A phenylalanine at the start of a helix, with lysine and arginines close by, marks this site on a bacterial DNA alkylation repair enzyme. Our binder is a nanobody, numbered sequentially along its chain. Nothing here has been assayed: every structure and every effect on binding is a model's prediction.

The target: MREWAERDDLWLRRSAIISQLRHRERTNTQLLEDVIVPNLGDREFFVRKAIGWALRQYARTNPAWVRDVVTRHTDSMSGLSRREALKHL

The starting nanobody: QVQLVESGGSLVQPGGSLRLSCAASGRTVSRLDIGWFRQAPGKEREFVAAIDASDGITNYADSAKGRFTLSRDNTKNTVYLQMNSLKPDDTAVYYCAADDVDDYDYYNGMLNYWGQGTQVTVSS

Predicted starting complex, target first:
């Protein structure tokens, strides 16, 4: 998934970002951040939605980590991604 | 439930203009992340343009930039795609799609509601 997060094909990048949607406590947070960070500056609508979605879902398990990620990347994260990530926090 | 109905598709000459409409019901367009996709025969569906409900920022595929403009009309609860400088490569079925920003859970977390499509044909 880390390799896919940096491919030219936005759908591969999206797949990498959402690859752990159902993992809950089994989420590899280093992997999750590693697939999100290269895409934070991306203007593609679906990439921004995927970032927000992955973080929103993981926030149900570890809200403190998600708040920390959003804070650490505030300058590079799109408003769409941030809104979705924090939707229920 | 959000329902989307596209209209305005027709036959146009190369270089012509066309405005597509996406009428929404069940939710105000200001509460929808909403966009346009297209699919030409034998090709995969591709992104054209979208608008973020929260800040009104629009995004365009490279094939649409400079030629297409997405706008909203809240009084008609409708989103428009103004298409200028049309080329034969723009021939496709155009779909409107949306997510309700207030939905708690998305099935796929992107766009859950789709219209039936409207045909655009660019031909001499």
């Amino acid at each position: 998934m880390r390799e896919w997060a940096e491919r030219d094909d936005l759908w591969l990048r999206r797949s990498a970002i959402i690859s752990q949607l159902r993992h809950r406590e089994r989420t590899n947070t280093q992997l999750l951040e590693d697939v999100i960070v290269p895409n934070l500056g991306d203007r593609e609508f679906f990439v921004r939605k995927a970032i927000g979605w992955a973080l929103r879902q993981y926030a149900r398990t570890n809200p403190a980590w998600v708040r920390d990620v959003v804070t650490r990347h505030t300058d590079s994260m799109s408003g769409l991604s941030r809104r979705e990530a924090l939707k229920h926090l | 439930q959000v329902q989307l109905v596209e209209s305005g598709g027709s036959l146009v000459q190369p270089g012509g203009s066309l405005r597509l409409s996406c009428a929404a019901s069940g939710r105000t367009v200001s509460r929808l992340d909403i966009g346009w996709f297209r699919q030409a025969p034998g090709k995969e569906r591709e992104f054209v343009a979208a608008i973020d409900a929260s800040d009104g920022i629009t995004n365009y595929a490279d094939s649409a930039k400079g030629r297409f403009t997405l706008s909203r009309d809240n009084t008609k609860n409708t989103v428009y795609l103004q298409m200028n400088s049309l080329k034969p490569d723009d021939t496709a079925v155009y779909y409107c799609a949306a997510d309700d920003v207030d939905d708690y859970d998305y099935y796929n977390g992107m766009l859950n509601y789709w219209g039936q499509g409207t045909q655009v044909t660019v031909s001499s």

That phenylalanine is the target's Phe45. Every substitution is made in the binder, on the best design so far, called the parent. Only a candidate predicted to bind better replaces it.

## Positions 33, 52 and 110

Asp33 in CDR1 touches the target's Phe45 and forms salt bridges with its Lys49 and Arg83. Asp52 in CDR2 meets the target's Leu80 and Arg83, while Met110 in CDR3 has no steady partner. Are aspartate 33 to serine, aspartate 52 to tyrosine and methionine 110 to isoleucine together expected to increase affinity?

No; a decrease is expected, and the model finds no reliable pose. Losing two carboxylates is a plausible cause, though we cannot divide the blame.

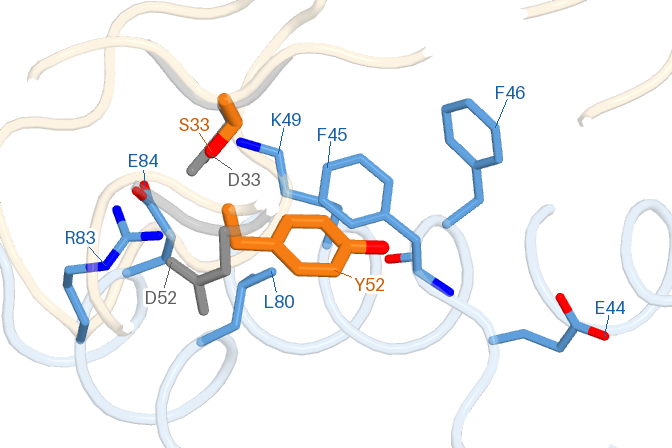
Aspartate 33 to serine and aspartate 52 to tyrosine near the target's Phe45, Lys49 and Arg83, with old side chains gray, new ones orange and target residues blue. These views use one predicted model apiece and draw its polar contacts as dashes; the description keeps to bonds found in a majority of the models.

## Position 59

Asn59 in CDR2 rests against the target's Phe45. Can you tell me whether asparagine 59 to aspartate gains or loses affinity?

Neither gain nor loss is predicted. Asp59 pairs with the target's Arg48, but the pose shifts and Asp33 gives up the target's Phe45 and Arg83 for Lys87. The trades seem to cancel.

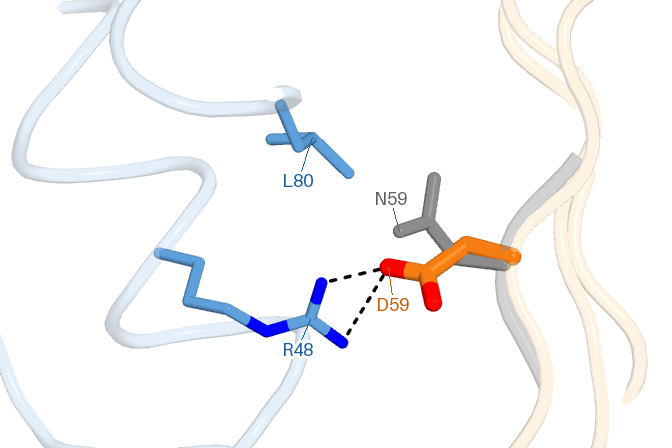
Asparagine 59 to aspartate beside the target's Arg48 and Leu80.

## Position 102

Asp102 in CDR3 only grazes the target's Lys87. Does aspartate 102 to glutamate make a better or a worse binder?

Neither; it is predicted to stay comparable. The pose differs, yet the longer acid still just brushes that lysine, apparently gaining nothing from its reach.

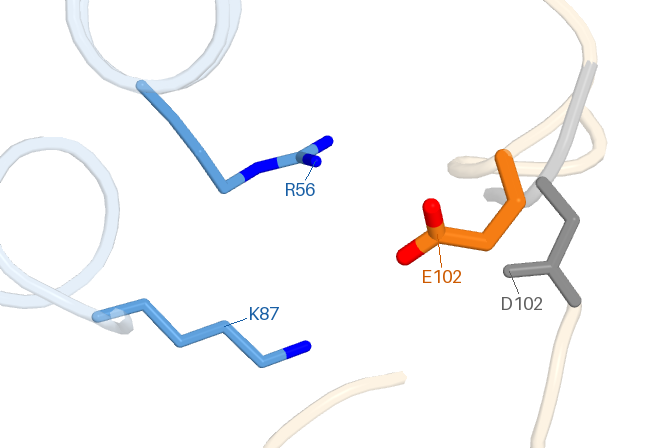
Aspartate 102 to glutamate near the target's Arg56 and Lys87.

## Position 107

Tyr107 in CDR3 lightly touches the target's Trp53. Is tyrosine 107 to glutamate expected to increase affinity?

No; a decrease is expected, with no dependable pose. So faint a contact does not explain the result.

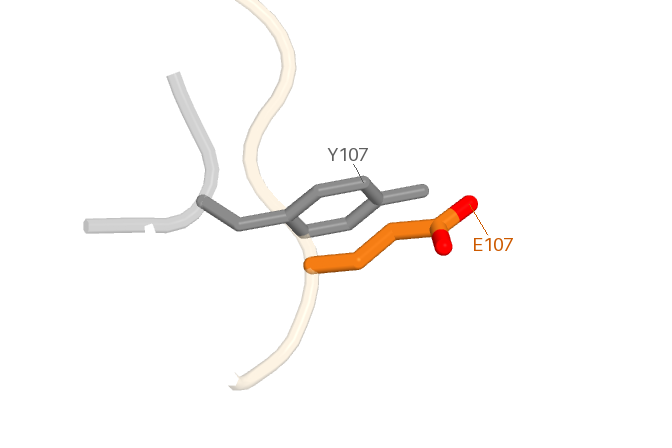
Tyrosine 107 to glutamate, with no target residue close enough to draw.

## Position 52

Asp52 lies against the target's Leu80 and pairs with its Arg83. Would you say aspartate 52 to isoleucine gains or loses affinity?

It loses predicted affinity, and its placement is uncertain. Isoleucine might suit a neighbouring leucine, but it probably cannot make up for the salt bridge.

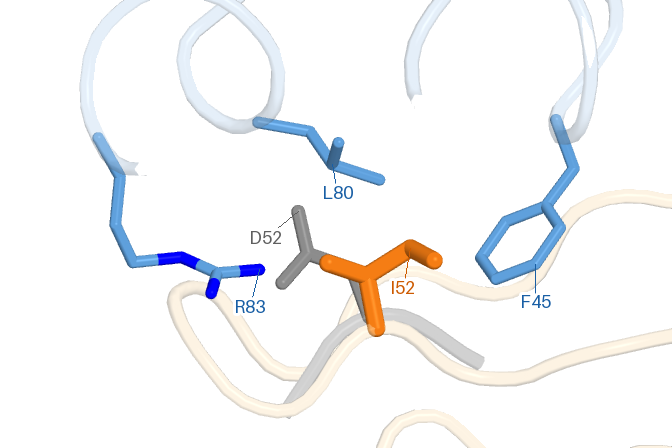
Aspartate 52 to isoleucine near the target's Phe45, Leu80 and Arg83.

## Position 105

Asp105 in CDR3 forms a salt bridge with the target's Arg60. How would you judge aspartate 105 to isoleucine, better or worse?

A worse binder is predicted, without a settled pose. Hydrocarbon offers arginine no countercharge, which may be the cost.

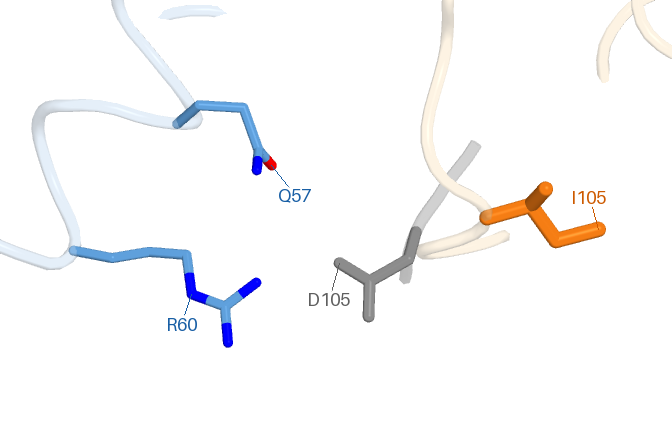
Aspartate 105 to isoleucine beside the target's Gln57 and Arg60.

## Position 104

Tyr104 in CDR3 leans on the target's His88. Should we expect tyrosine 104 to aspartate to increase affinity?

Yes, a large increase is expected, and this becomes the parent. Asp104 keeps the histidine contact, while in CDR2 Asp52 reaches the target's Phe45 and Asp55 gains its Arg48 and Ser78. A small acid may let the whole binder sit better on this basic surface.

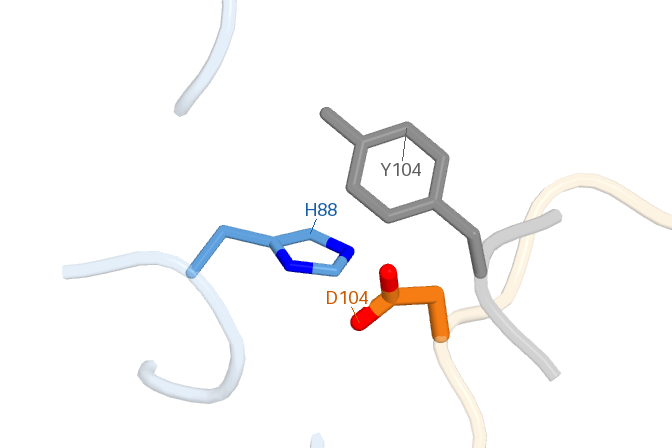
Tyrosine 104 to aspartate against the target's His88.

## Positions 101, 104 and 108

In CDR3, Val101 touches the target's Arg83 and hydrogen-bonds through its backbone to Lys87. Asp104 meets the target's His88, and Asn108 skims its Trp53. Is affinity gained or lost with valine 101 to leucine, aspartate 104 to tyrosine and asparagine 108 to glutamate?

The predicted loss is large, and no pose is trustworthy. Restoring Tyr104 undoes the previous gain and likely contributes; the other two remain untested alone.

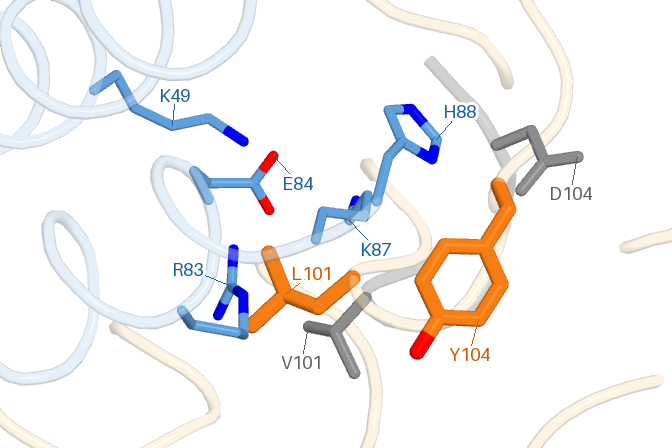
Valine 101 to leucine and aspartate 104 to tyrosine near the target's Arg83, Lys87 and His88.

## Positions 54, 105 and 107

Ser54 in CDR2 sits against the target's Gly79 and hydrogen-bonds to its Arg83. Asp105 now lacks a steady partner, and Tyr107 makes a backbone hydrogen bond with the target's Trp53. Do serine 54 to tyrosine, aspartate 105 to asparagine and tyrosine 107 to phenylalanine give a better or a worse binder?

A much worse one is predicted, which the model cannot place securely. A ring may crowd the space serine occupies, though no substitution is isolated here.

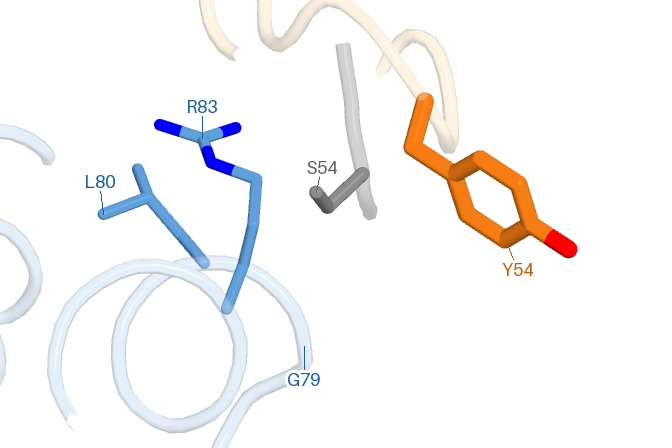
Serine 54 to tyrosine beside the target's Gly79, Leu80 and Arg83.

## Position 111

Leu111 in CDR3 presses against the target's Phe45. Is leucine 111 to asparagine expected to raise affinity?

No; a steep decrease is expected, with no convincing pose. A polar amide is probably poor cover for an aromatic ring.

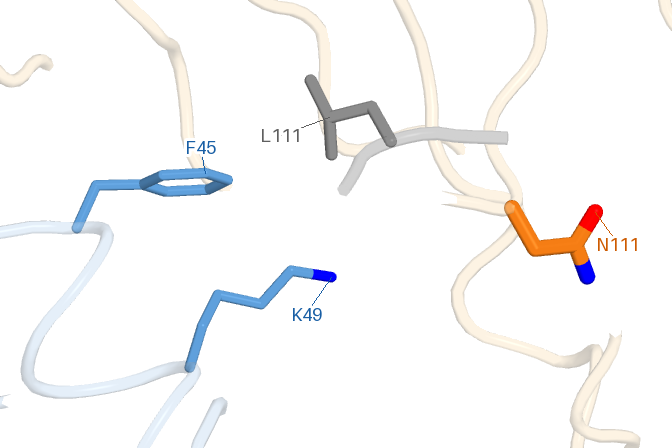
Leucine 111 to asparagine near the target's Phe45 and Lys49.

## Positions 55, 105 and 108

Asp55 pairs with the target's Arg48, touches its Ser78 and Gly79, and hydrogen-bonds to the backbone of Gly79 and Leu80. Asp105 and Asn108 make little contact. Who can say whether aspartate 55 to alanine, aspartate 105 to glutamate and asparagine 108 to alanine gain or lose affinity?

They lose a great deal in the prediction, and the pose is unresolved. Alanine cannot keep Asp55's side-chain bonds, making it the leading suspect, though an unproven one.

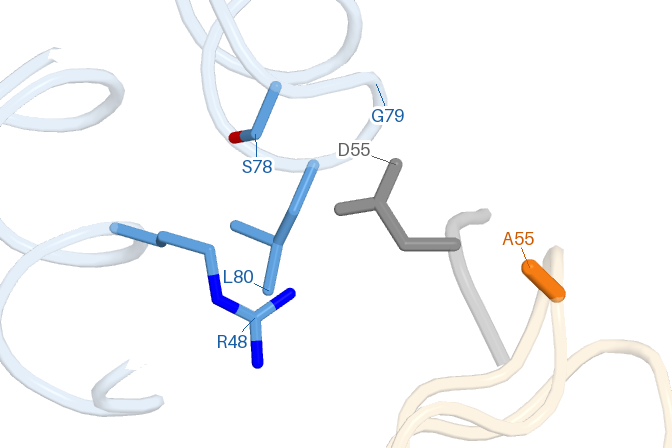
Aspartate 55 to alanine near the target's Arg48, Ser78, Gly79 and Leu80.

## Positions 34, 59 and 108

Ile34 in CDR1 has no steady target contact. Asn59 touches and hydrogen-bonds to the target's Glu44 and Phe45, and Asn108 brushes its Trp53. What do you make of isoleucine 34 to valine, asparagine 59 to serine and asparagine 108 to aspartate, better or worse?

A better binder is predicted, and all three are carried forward. Ser59 bonds to the target's backbone at Arg43 and Phe45, while Asp108 lies against its Trp53 and pairs with Arg56. The framework's Lys65 gains a salt bridge to the target's Glu44. Val34 stays out of contact, so a closer fit at 59 or the charge at 108 may be responsible, but we cannot separate them.

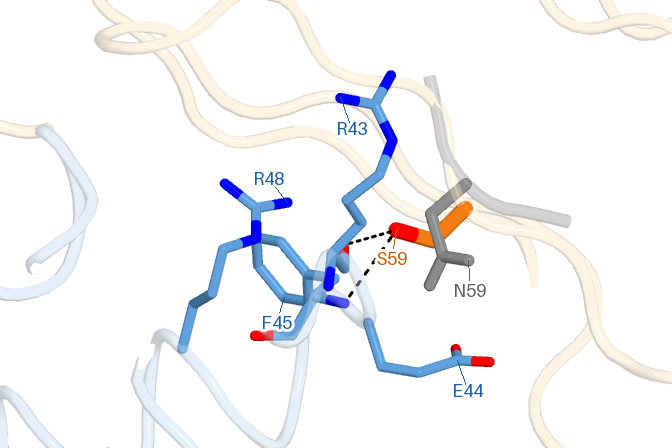
Asparagine 59 to serine beside the target's Arg43, Glu44, Phe45 and Arg48.

## Positions 57, 59 and 111

Ile57 in CDR2 lies along the target's Arg43 and Arg48, Ser59 holds the nearby backbone, and Leu111 touches the target's Phe45. Are isoleucine 57 to arginine, serine 59 to leucine and leucine 111 to tryptophan expected to increase affinity?

No; a large decrease is expected, with no credible pose. Repulsion between arginines, a missing hydroxyl and extra bulk could each contribute.

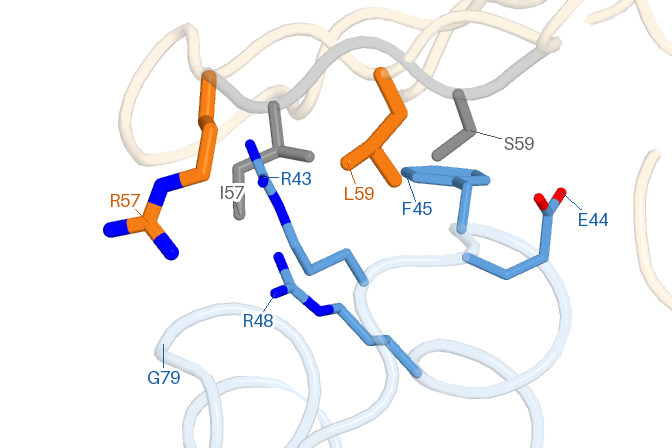
Isoleucine 57 to arginine and serine 59 to leucine near the target's Arg43, Phe45 and Arg48.

## Position 55

Asp55 ties the target's Arg48 to the backbone at Gly79 and Leu80. Can you tell whether aspartate 55 to glutamate gains or loses affinity?

It loses affinity in the model. Glu55 keeps only the target's Gly79, and Ser59 loses its bond to the target's Arg43. The charge is unchanged, so the extra methylene probably spoils the geometry.

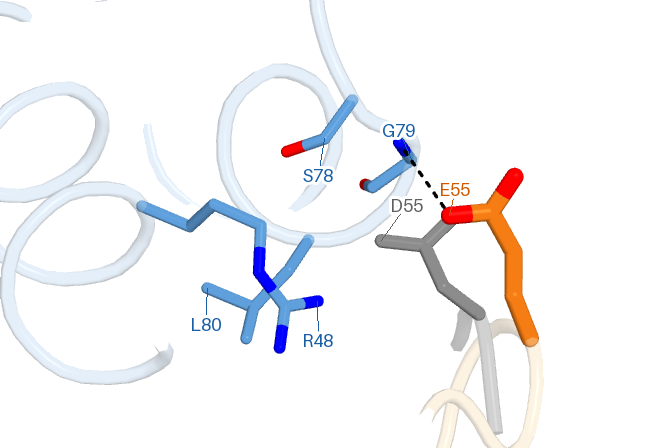
Aspartate 55 to glutamate near the target's Arg48, Gly79 and Leu80.

## Position 33

Asp33 touches the target's Phe45 and bridges its Lys49 and Arg83, but lies near the like charge of its Glu84. Does aspartate 33 to glycine make the binder better or worse?

Far worse, by prediction, and no pose is well supported. The two salt bridges apparently outweigh any repulsion, and glycine may also loosen the loop.

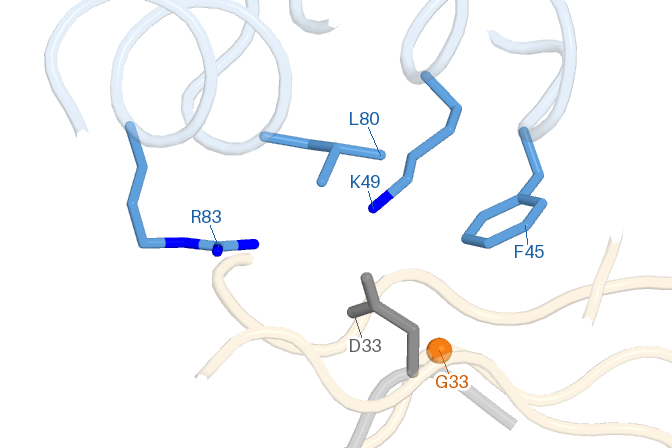
Aspartate 33 to glycine near the target's Phe45, Lys49 and Arg83.

## Position 52 with leucine

Asp52 now nestles against the target's Phe45 and Leu80 and pairs with its Arg48. Is aspartate 52 to leucine expected to increase affinity?

No; a sharp decrease is expected, and the pose is unreliable. Leucine has a similar shape, so the missing charge is the likely reason, as with isoleucine.

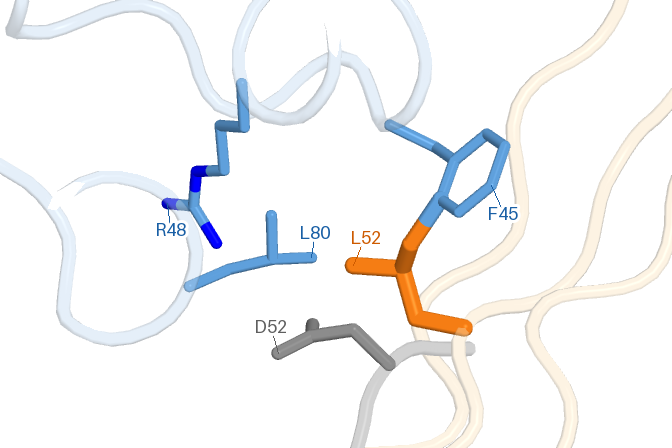
Aspartate 52 to leucine among the target's Phe45, Arg48 and Leu80.

## Position 106

Tyr106 in CDR3 hydrogen-bonds to the target's Glu84 and Lys87. Would you say tyrosine 106 to aspartate gains or loses affinity?

It gains predicted affinity and becomes the parent. Asp106 forms salt bridges with the target's Arg56 and Lys87 and hydrogen-bonds to its His88, while Tyr107 settles against the target's Lys49. A carboxylate between two positive charges seems worth the contacts surrendered by Val101, Asp104 and Leu111.

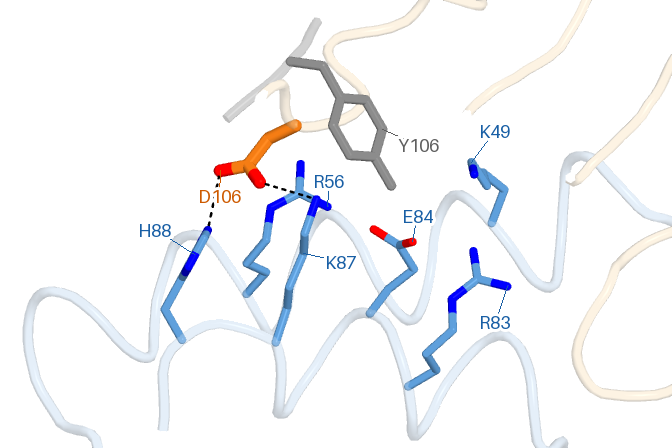
Tyrosine 106 to aspartate among the target's Arg56, Lys87 and His88.

## Position 57

Ile57 rests on the target's Arg43 and Arg48. Could you assess isoleucine 57 to glutamine, better or worse?

A much worse binder is predicted. Gln57 merely skims the target's Arg48 and Ser78, and despite gains elsewhere, Asp55 loses its salt bridge. Arginine has a hydrocarbon stem, and isoleucine may hold it in place for the neighbouring acid.

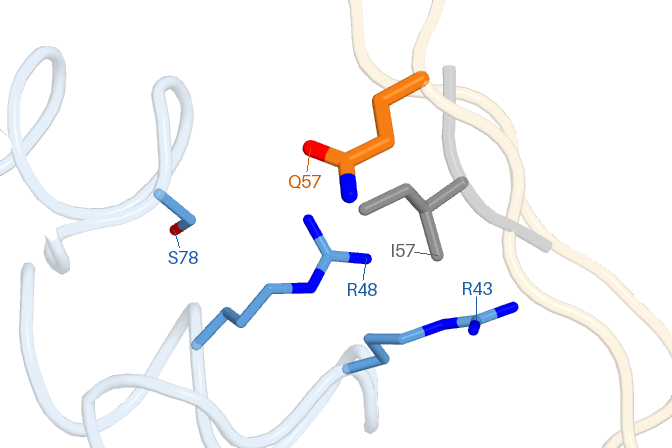
Isoleucine 57 to glutamine near the target's Arg43, Arg48 and Ser78.

## Position 52 with glycine

Asp52 still meets the target's Phe45, Leu80 and Arg48. Is aspartate 52 to glycine expected to increase affinity?

No; a large decrease is expected, without a firm pose. Large or small, every replacement tried here lacks the carboxylate, which suggests that charge matters more than room.

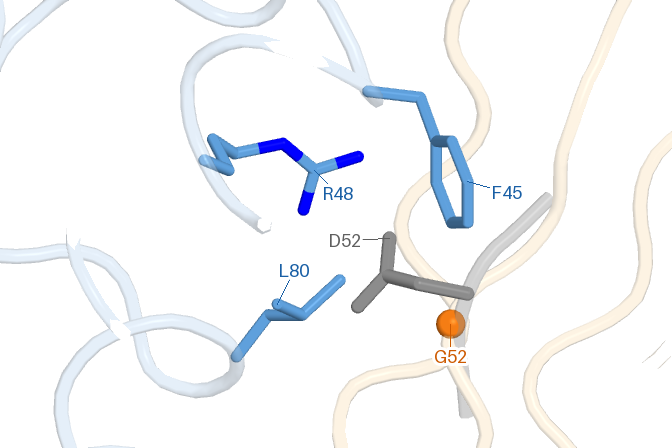
Aspartate 52 to glycine near the target's Phe45, Arg48 and Leu80.

## What the target asks for

The best design carries Val34, Ser59, Asp104, Asp106 and Asp108. It is predicted to bind far better than the start, with a confidently modelled interface.

Its sequence: QVQLVESGGSLVQPGGSLRLSCAASGRTVSRLDVGWFRQAPGKEREFVAAIDASDGITSYADSAKGRFTLSRDNTKNTVYLQMNSLKPDDTAVYYCAADDVDDDDDYDGMLNYWGQGTQVTVSS

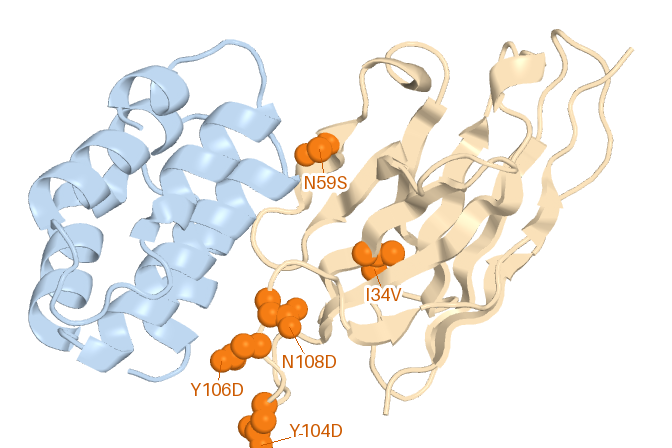
The final complex, with the target pale blue, the binder pale orange and side chains that differ from the start as orange spheres.

The predictions favor short acids aimed at particular basic residues of the target: Asp33 at Lys49 and Arg83, Asp52 and Asp55 at Arg48, Asp99 at Lys49, and Asp106 at Arg56 and Lys87. They also favor aspartate over tyrosine at binder position 104, although it keeps no steady contact in the final model.

Around these charges, the binder's Ala50 helps cover the target's Phe45, and framework Phe37 and Phe47 meet its Phe46. The models favor nonpolar Ile57 and Leu111 and aromatic Tyr107, with small serines at 54 and 59 on less direct evidence. They argue against removing the acids at 33 or 52, lengthening the one at 55, or putting polar side chains at 57 or 111. Nor is acid welcome everywhere: it brings no predicted gain at 59 and a predicted loss at 107.